# Side-chain swaps in a nanobody against a CinA domain protein

A tryptophan on a helix was the most distinctive residue of this binding site, which also took in a row of polar and charged helical side chains and a neighbouring strand. The target was a CinA C-terminal domain-containing protein from Alphaproteobacteria, and the binder was a nanobody.

Target sequence: MRSSSEPYAELAASTIKDRLGADWGLAETGAAGPSGNRYGDAAGHTCIAINGRYNRVFTLETNSDSREENMWQFASETLTLFKKVLSEAN

Starting nanobody: EVQLVESGGGVVQPGGSLRLSCAASGFTVSDYSMYWYRQAAGIERELIAAITDDGETKYVDSVKGRFTISRDNSENTMYLQMNSLRAEDTGLYYCARYGYTQRGNFYTIKLIWGQGTLVTVSS

Here is the predicted structure of the unmutated complex.
Amino acid sequence: MRSSSEPYAELAASTIKDRLGADWGLAETGAAGPSGNRYGDAAGHTCIAINGRYNRVFTLETNSDSREENMWQFASETLTLFKKVLSEAN
Amino acid sequence: EVQLVESGGGVVQPGGSLRLSCAASGFTVSDYSMYWYRQAAGIERELIAAITDDGETKYVDSVKGRFTISRDNSENTMYLQMNSLRAEDTGLYYCARYGYTQRGNFYTIKLIWGQGTLVTVSS
Repeated sequence: MRSSSEPYAELAASTIKDRLGADWGLAETGAAGPSGNRYGDAAGHTCIAINGRYNRVFTLETNSDSREENMWQFASETLTLFKKVLSEAN
Repeated sequence: EVQLVESGGGVVQPGGSLRLSCAASGFTVSDYSMYWYRQAAGIERELIAAITDDGETKYVDSVKGRFTISRDNSENTMYLQMNSLRAEDTGLYYCARYGYTQRGNFYTIKLIWGQGTLVTVSS
């Protein structure tokens, strides 16, 4: 199972949730750039998994090779998704 | 259906100001991070400014101190106030937000764009 993939993100989120005894696990794995990763993904690709009461997995493409832009967008979109999932669980 | 409509572009002299608007429909602007991109002739679109659902902002270095992103939730509209405009600011300006498409058991997240509004900075 390679990193920067939906199955890897899902496994990572599940693993951290279980290890910490938390209600939710959150994982993000991707290629911020400026180059892509060794698996052929272009820069600006990431997979986000949220695991808890239920599971959601997303693939985000920014279409940018700017590392700073991608790191900011990966972080902000991941947190927005987490907030949405937590809101739906209530 | 999600729609984004940019307006407010025009012709302005160097040092001038413009305010761009991004009217949104099909969603609430404060529920998403939203972005301004620009595209000069022969160049790929570039991110220039962003605002999160919580109101946190980010700017690229070339526009910091000159451009201000904001939103008015009562009008469901995002704005870009552009001051101290330069010739290199000439281009087509787009607002954008990420859209979600379900793909089997997973989701794909990609930008949704407006049609753009043209800004020309010339003497």

No experiments stand behind these structures or binding outcomes; all are predictions. Residues are numbered sequentially along each chain, not by an antibody scheme.

In the starting model, the nanobody's CDR2 loop lay against the target's Trp72, while CDR1 and framework residues met the same helix. CDR3 paired its backbone with the target strand from Val57 to Glu61. Each mutant carried one swap in the nanobody and was compared with the running best, initially the starting design.

## Asp53→Ile

Asp53, in CDR2, formed a salt bridge with the target's Lys83. Replacing it with isoleucine was predicted to be tolerated, with no real gain, and the swap was not kept. Ile53 rested against the target's Thr80 instead, so a nonpolar contact may have made up for the lost charge pair.

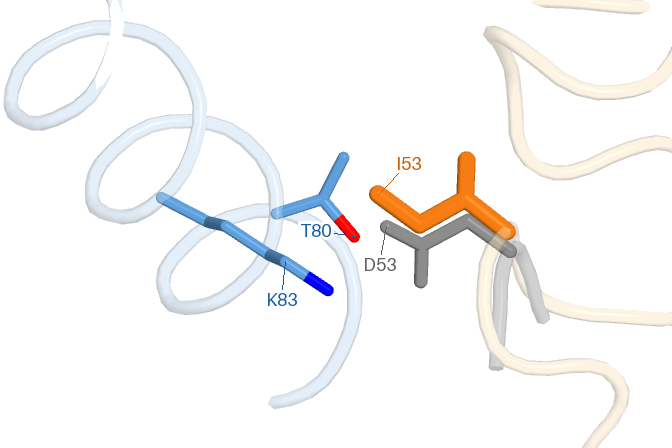
Asp53→Ile beside the target's Thr80 and Lys83, with the old side chain in gray, the new one in orange and target residues in blue. Here and below, any dashes link polar atoms that lie close in one sampled model; the description keeps to bonds found in a majority of the models.

## Tyr98→Arg

Tyr98, in CDR3, lay against the target's Leu60, Gln73 and Glu77 and hydrogen-bonded to Gln73. The arginine mutant was predicted to bind more weakly and was dropped. It could not be placed reliably on the target, so its contacts were unknown. A positive charge might seem suited to Glu77, but a flexible, charged chain probably could not replace a ring that spanned strand and helix.

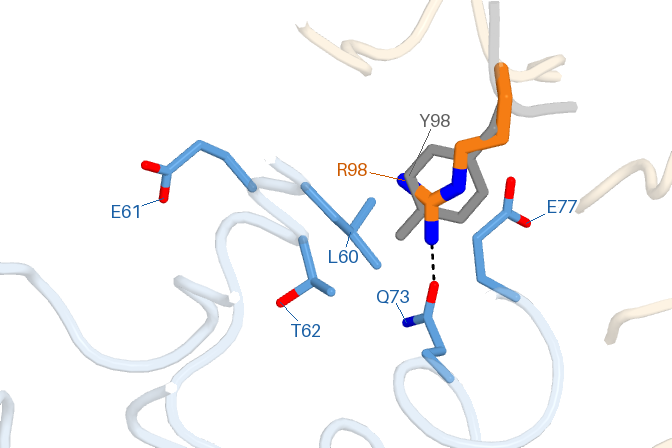
Tyr98→Arg among target residues including Leu60, Gln73 and Glu77.

## Lys58→Val

The nanobody's Lys58, in CDR2, touched the target's Glu68 and Trp72 and formed a salt bridge with the glutamate. A swap to valine was predicted to destabilize the complex, so lysine stayed. No dependable binding arrangement emerged for the mutant. Lysine offers a long hydrocarbon stem to an aromatic ring and a charged tip to an acid, and valine presumably lacked the reach and charge to do both jobs.

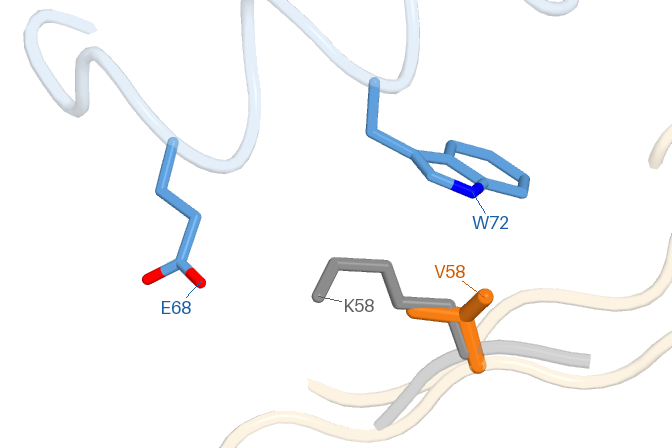
Lys58→Val with the target's Glu68 and Trp72.

## Ser33→Asn

Ser33, in CDR1, only grazed Ser76, Glu77 and Thr80 on the target helix. With asparagine there, predicted affinity increased, and this mutant became the running best.

Asn33 hydrogen-bonded to the backbone of Ser76 and to Glu77 and Thr80, and it also packed against Glu77. Its longer side chain ends in an amide that can both donate and accept hydrogen bonds, and it apparently bridged a gap that serine had left open. The gain came even though the nanobody's Asp54 lost a salt bridge to the target's Lys83.

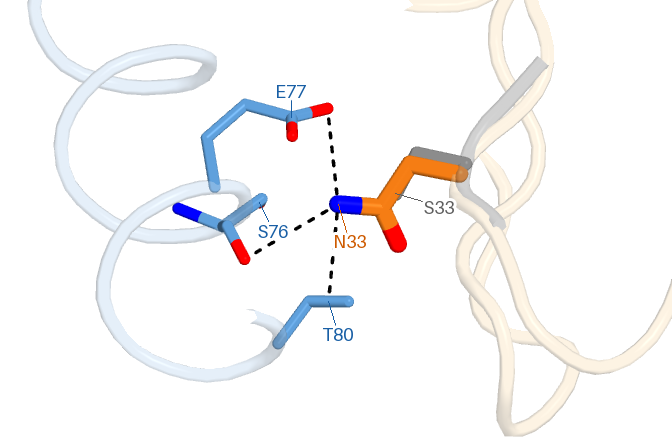
Ser33→Asn beside the target's Ser76, Glu77 and Thr80.

## Tyr107→Phe

Tyr107, in CDR3, leaned on the target's Arg56 and Phe58 and made backbone-to-backbone hydrogen bonds with Val57 and Thr59. The phenylalanine mutant ranked about level with the running best and was not carried forward. All those contacts persisted, suggesting that the ring and main chain did the work and the hydroxyl added little.

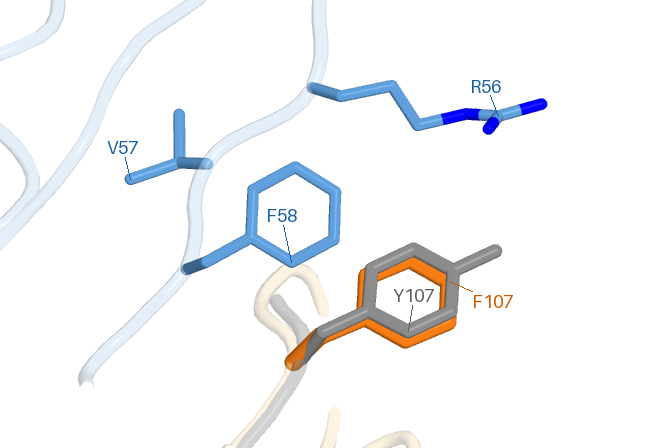
Tyr107→Phe with the target's Arg56, Val57 and Phe58.

## Glu56→Leu

The nanobody's Glu56, in CDR2, made only glancing contact with the target's Trp72. Leucine left predicted affinity essentially unchanged, and glutamate was retained. Leu56 found no consistent partner on the target. Being near an aromatic ring was evidently not enough to make a hydrophobic side chain useful.

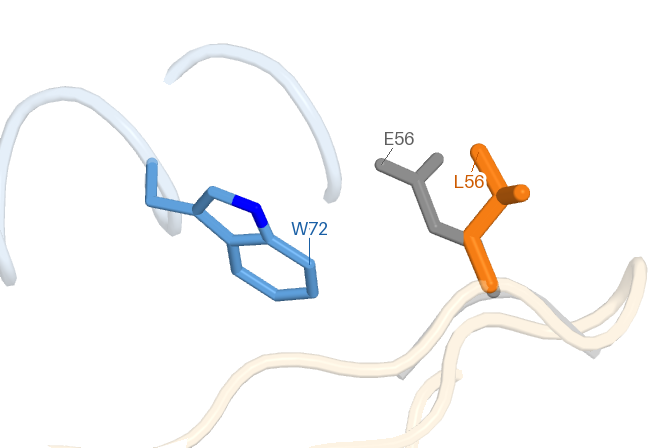
Glu56→Leu near the target's Trp72.

## Ile109→Val

Ile109, in CDR3, sat against the target's Phe58, Thr59 and Leu60, with its backbone hydrogen-bonded to those of Thr59 and Glu61. Shortening it to valine was predicted to stabilize the complex, and the swap joined Asn33 in the running best.

Val109 kept the same partners and backbone bonds, so the contacts did not explain the gain. Both residues are β-branched and suit a strand; the smaller one may simply have fitted more comfortably.

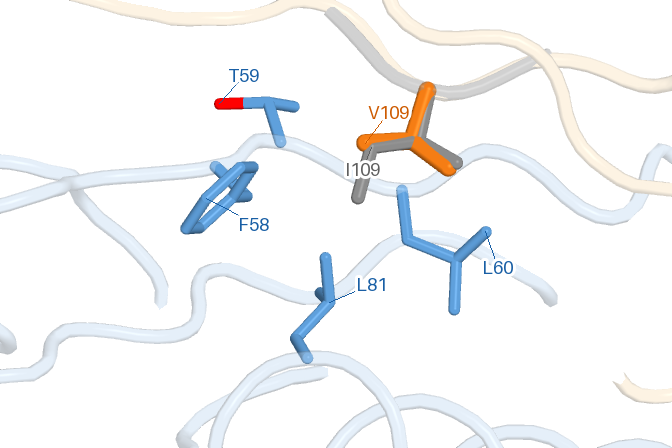
Ile109→Val with the target's Phe58, Thr59, Leu60 and Leu81.

## Lys110→Arg

Lys110, next along CDR3, scarcely reached the target's Glu61. Arginine was predicted to be tolerated but no better, so the running best stood. Arg110 did lie against Glu61, though without forming a salt bridge, and the added contact seemed to be worth little.

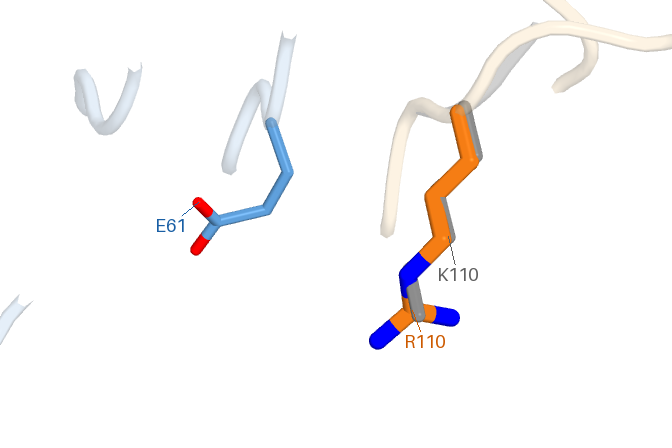
Lys110→Arg beside the target's Glu61.

## Tyr100→Met

Tyr100, in CDR3, rested on the target's Leu81. The methionine mutant was predicted to bind about as tightly and was set aside. Met100 touched the target's Phe58 instead, while the nanobody's Val109 lost its packing against the target's Thr59. One set of nonpolar contacts appeared to have been traded for another of similar value.

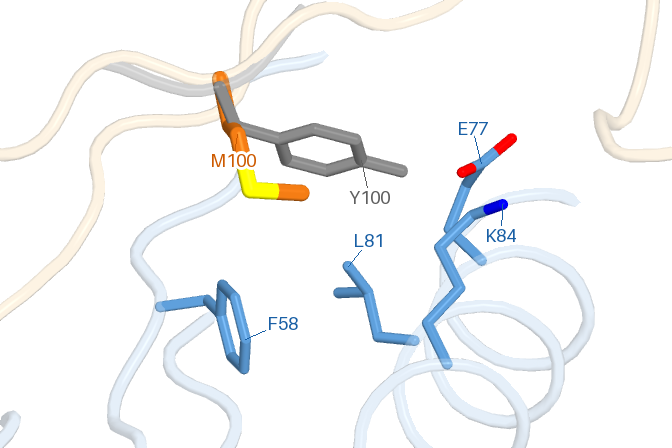
Tyr100→Met among the target's Phe58, Glu77, Leu81 and Lys84.

## Asn33→Arg

The nanobody's Asn33 held hydrogen bonds to the target's Ser76 backbone, Glu77 and Thr80. On swapping it for arginine, predicted affinity decreased sharply, and asparagine remained. The model gave no trustworthy placement for this mutant. Taken with the serine result, this suggested a size-sensitive polar site: serine fell short, asparagine fitted, and arginine was probably too large, despite the acid nearby.

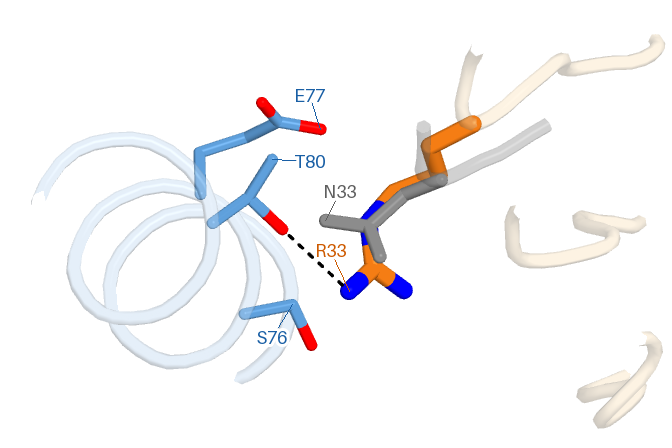
Asn33→Arg with the target's Ser76, Glu77 and Thr80.

## Asp54→Ser

In the model of the current running best, Asp54 in CDR2 again formed its salt bridge with the target's Lys83. A swap to serine made no appreciable difference to the ranking and was not adopted. Ser54 hardly met the lysine. The bridge had come and gone between models and probably contributed little, as is common for charge pairs that compete with water.

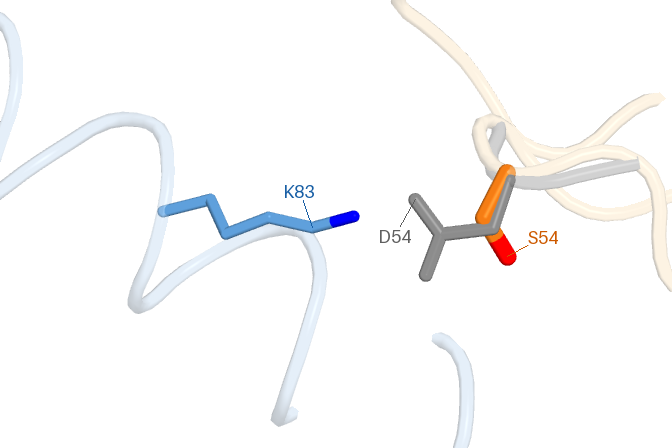
Asp54→Ser near the target's Lys83.

## Thr52→Ser

Thr52, in CDR2, lay against the target's Trp72. Removing its methyl group to give serine was predicted to be neutral, and threonine stayed. Ser52 still touched the tryptophan, and the nanobody's Asn33 gained packing against the target's Ser76. The methyl group therefore seemed dispensable.

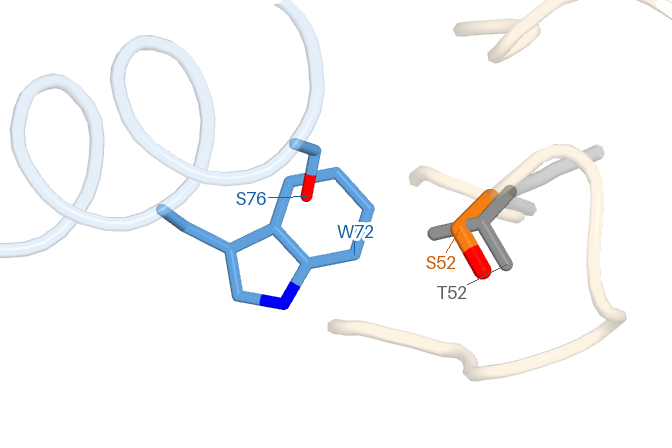
Thr52→Ser with the target's Trp72 and Ser76.

## Tyr98→Asp

The nanobody's Tyr98 still spanned the target's Leu60, Gln73 and Glu77, with its hydrogen bond to Gln73. Aspartate was predicted to be severely damaging and was rejected. No reliable bound structure was available to inspect. Aspartate likely gave up the ring's packing and also brought a negative charge close to Glu77. Since arginine had ranked lower too, loss of the tyrosine's contacts was the simplest shared explanation.

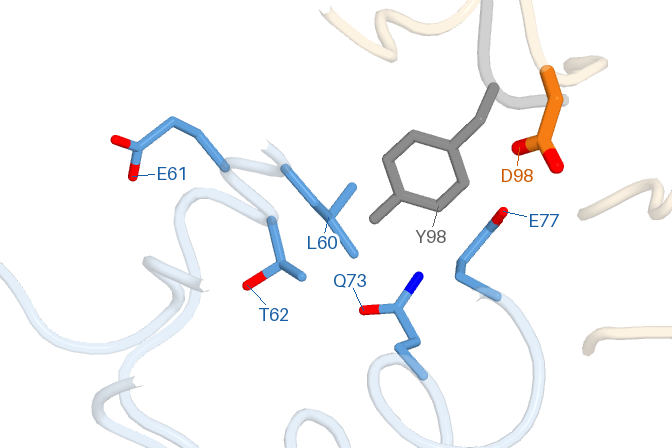
Tyr98→Asp among target residues including Leu60, Gln73 and Glu77.

## Phe106→Ser

Phe106, in CDR3, pressed against the target's Glu6 and Val57. The serine mutant was predicted to bind more tightly and became the running best, retaining Asn33 and Val109.

Ser106 hydrogen-bonded to Glu6 while staying in contact with Val57. A carboxylate gains little from a neighbouring phenyl ring, whereas a hydroxyl can donate a hydrogen bond to it. That better chemical match plausibly outweighed the loss of bulk.

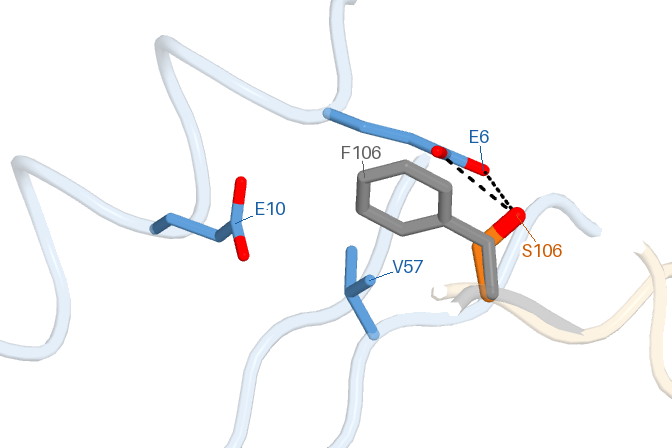
Phe106→Ser with the target's Glu6, Glu10 and Val57.

## Thr108→Leu

Thr108, between the strand-pairing residues of CDR3, only brushed the target's Thr59. Leucine neither raised nor lowered predicted affinity noticeably and was not kept. Leu108 packed against Thr59, and the nanobody's Lys110 now lay against the target's Glu61. As with Arg110, extra contact with these polar residues seemed to bring little benefit.

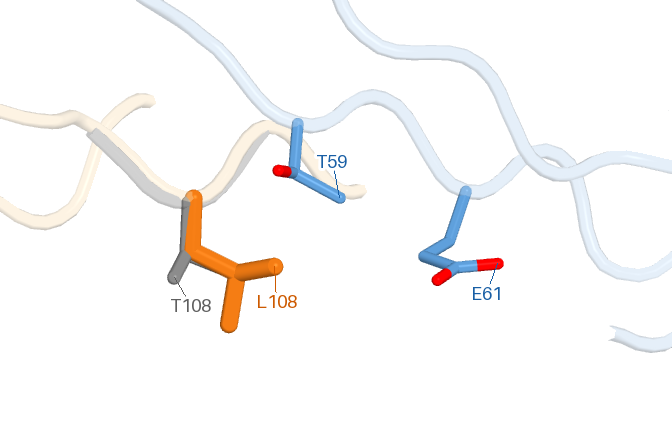
Thr108→Leu beside the target's Thr59 and Glu61.

## Thr108→Asn

The same threonine, with its marginal contact to the target's Thr59, was next swapped for asparagine. This mutant ranked alongside the running best, which was unchanged. Asn108 likewise only skimmed Thr59. With threonine, leucine and asparagine faring alike, this side chain probably mattered little to the interface.

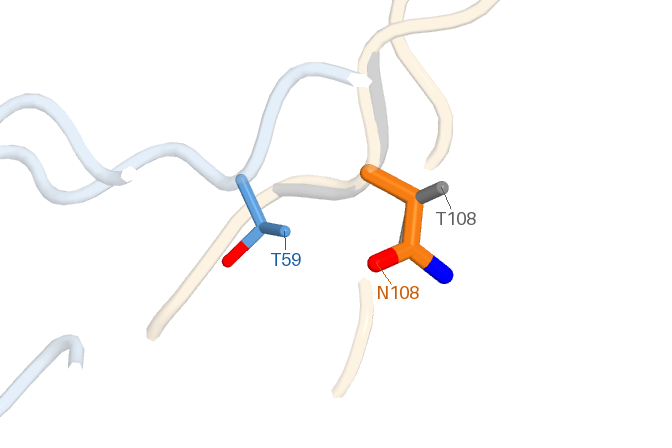
Thr108→Asn beside the target's Thr59.

## Tyr100→Val

The nanobody's Tyr100, still resting on the target's Leu81, was replaced with valine. The swap was predicted to be tolerated without advantage, so tyrosine was kept. Like methionine, valine touched the target's Phe58 instead. The position appeared to accept side chains of quite different sizes, each finding some part of the hydrophobic patch.

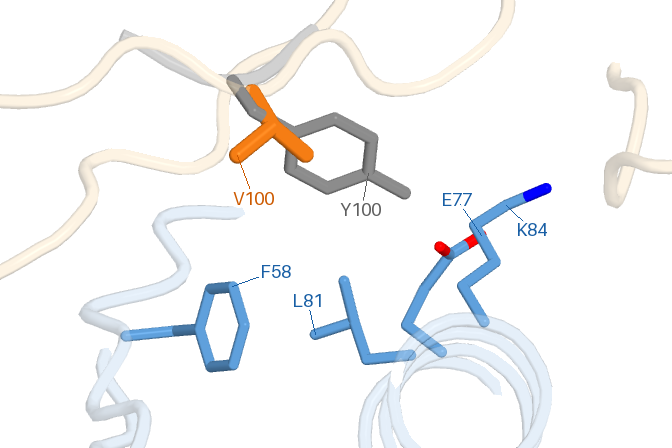
Tyr100→Val among the target's Phe58, Glu77, Leu81 and Lys84.

## The final design

The best design overall combined Ser33→Asn, Ile109→Val and Phe106→Ser. It ranked far higher than the start, and its interface was predicted with confidence.

Final nanobody: EVQLVESGGGVVQPGGSLRLSCAASGFTVSDYNMYWYRQAAGIERELIAAITDDGETKYVDSVKGRFTISRDNSENTMYLQMNSLRAEDTGLYYCARYGYTQRGNSYTVKLIWGQGTLVTVSS

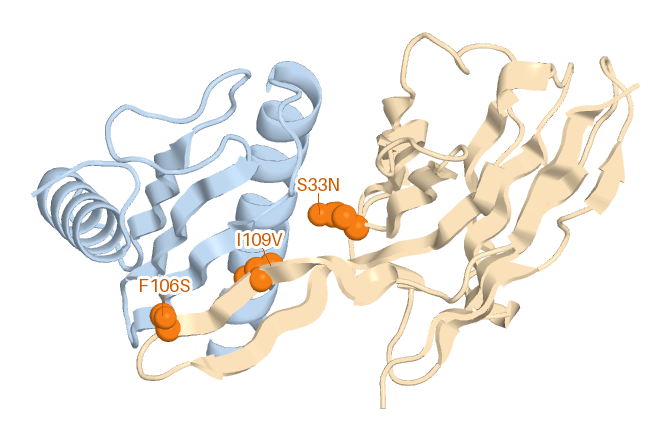
The whole final complex, with the target in pale blue, the nanobody in pale orange and the side chains that differ from the start as orange spheres.

## What this target wanted from a binder

Along the target helix, the predictions favored side chains matched in both size and chemistry. On the nanobody, that meant asparagine at position 33 for the target's Ser76, Glu77 and Thr80; tyrosine at 98 to span Leu60, Gln73 and Glu77; and a long, positive lysine at 58 for Trp72 and Glu68. The nanobody's Tyr35, Tyr37, Leu47 and Ala50 also met this helix, but were never varied.

Along the target strand, the favored designs kept backbone pairing through nanobody positions 107 and 109. Either tyrosine or phenylalanine served at 107, and valine was preferred to isoleucine at 109. At 106, a small hydrogen-bond donor suited the target's Glu6 better than a phenyl ring did.

The swaps tried at nanobody positions 52, 53, 54, 56, 100, 108 and 110 made little predicted difference, even when they added a contact or removed a salt bridge. The predictions argued against putting a charged residue in place of the nanobody's Tyr98, shortening its Lys58 to valine, or introducing a side chain as large as arginine at position 33.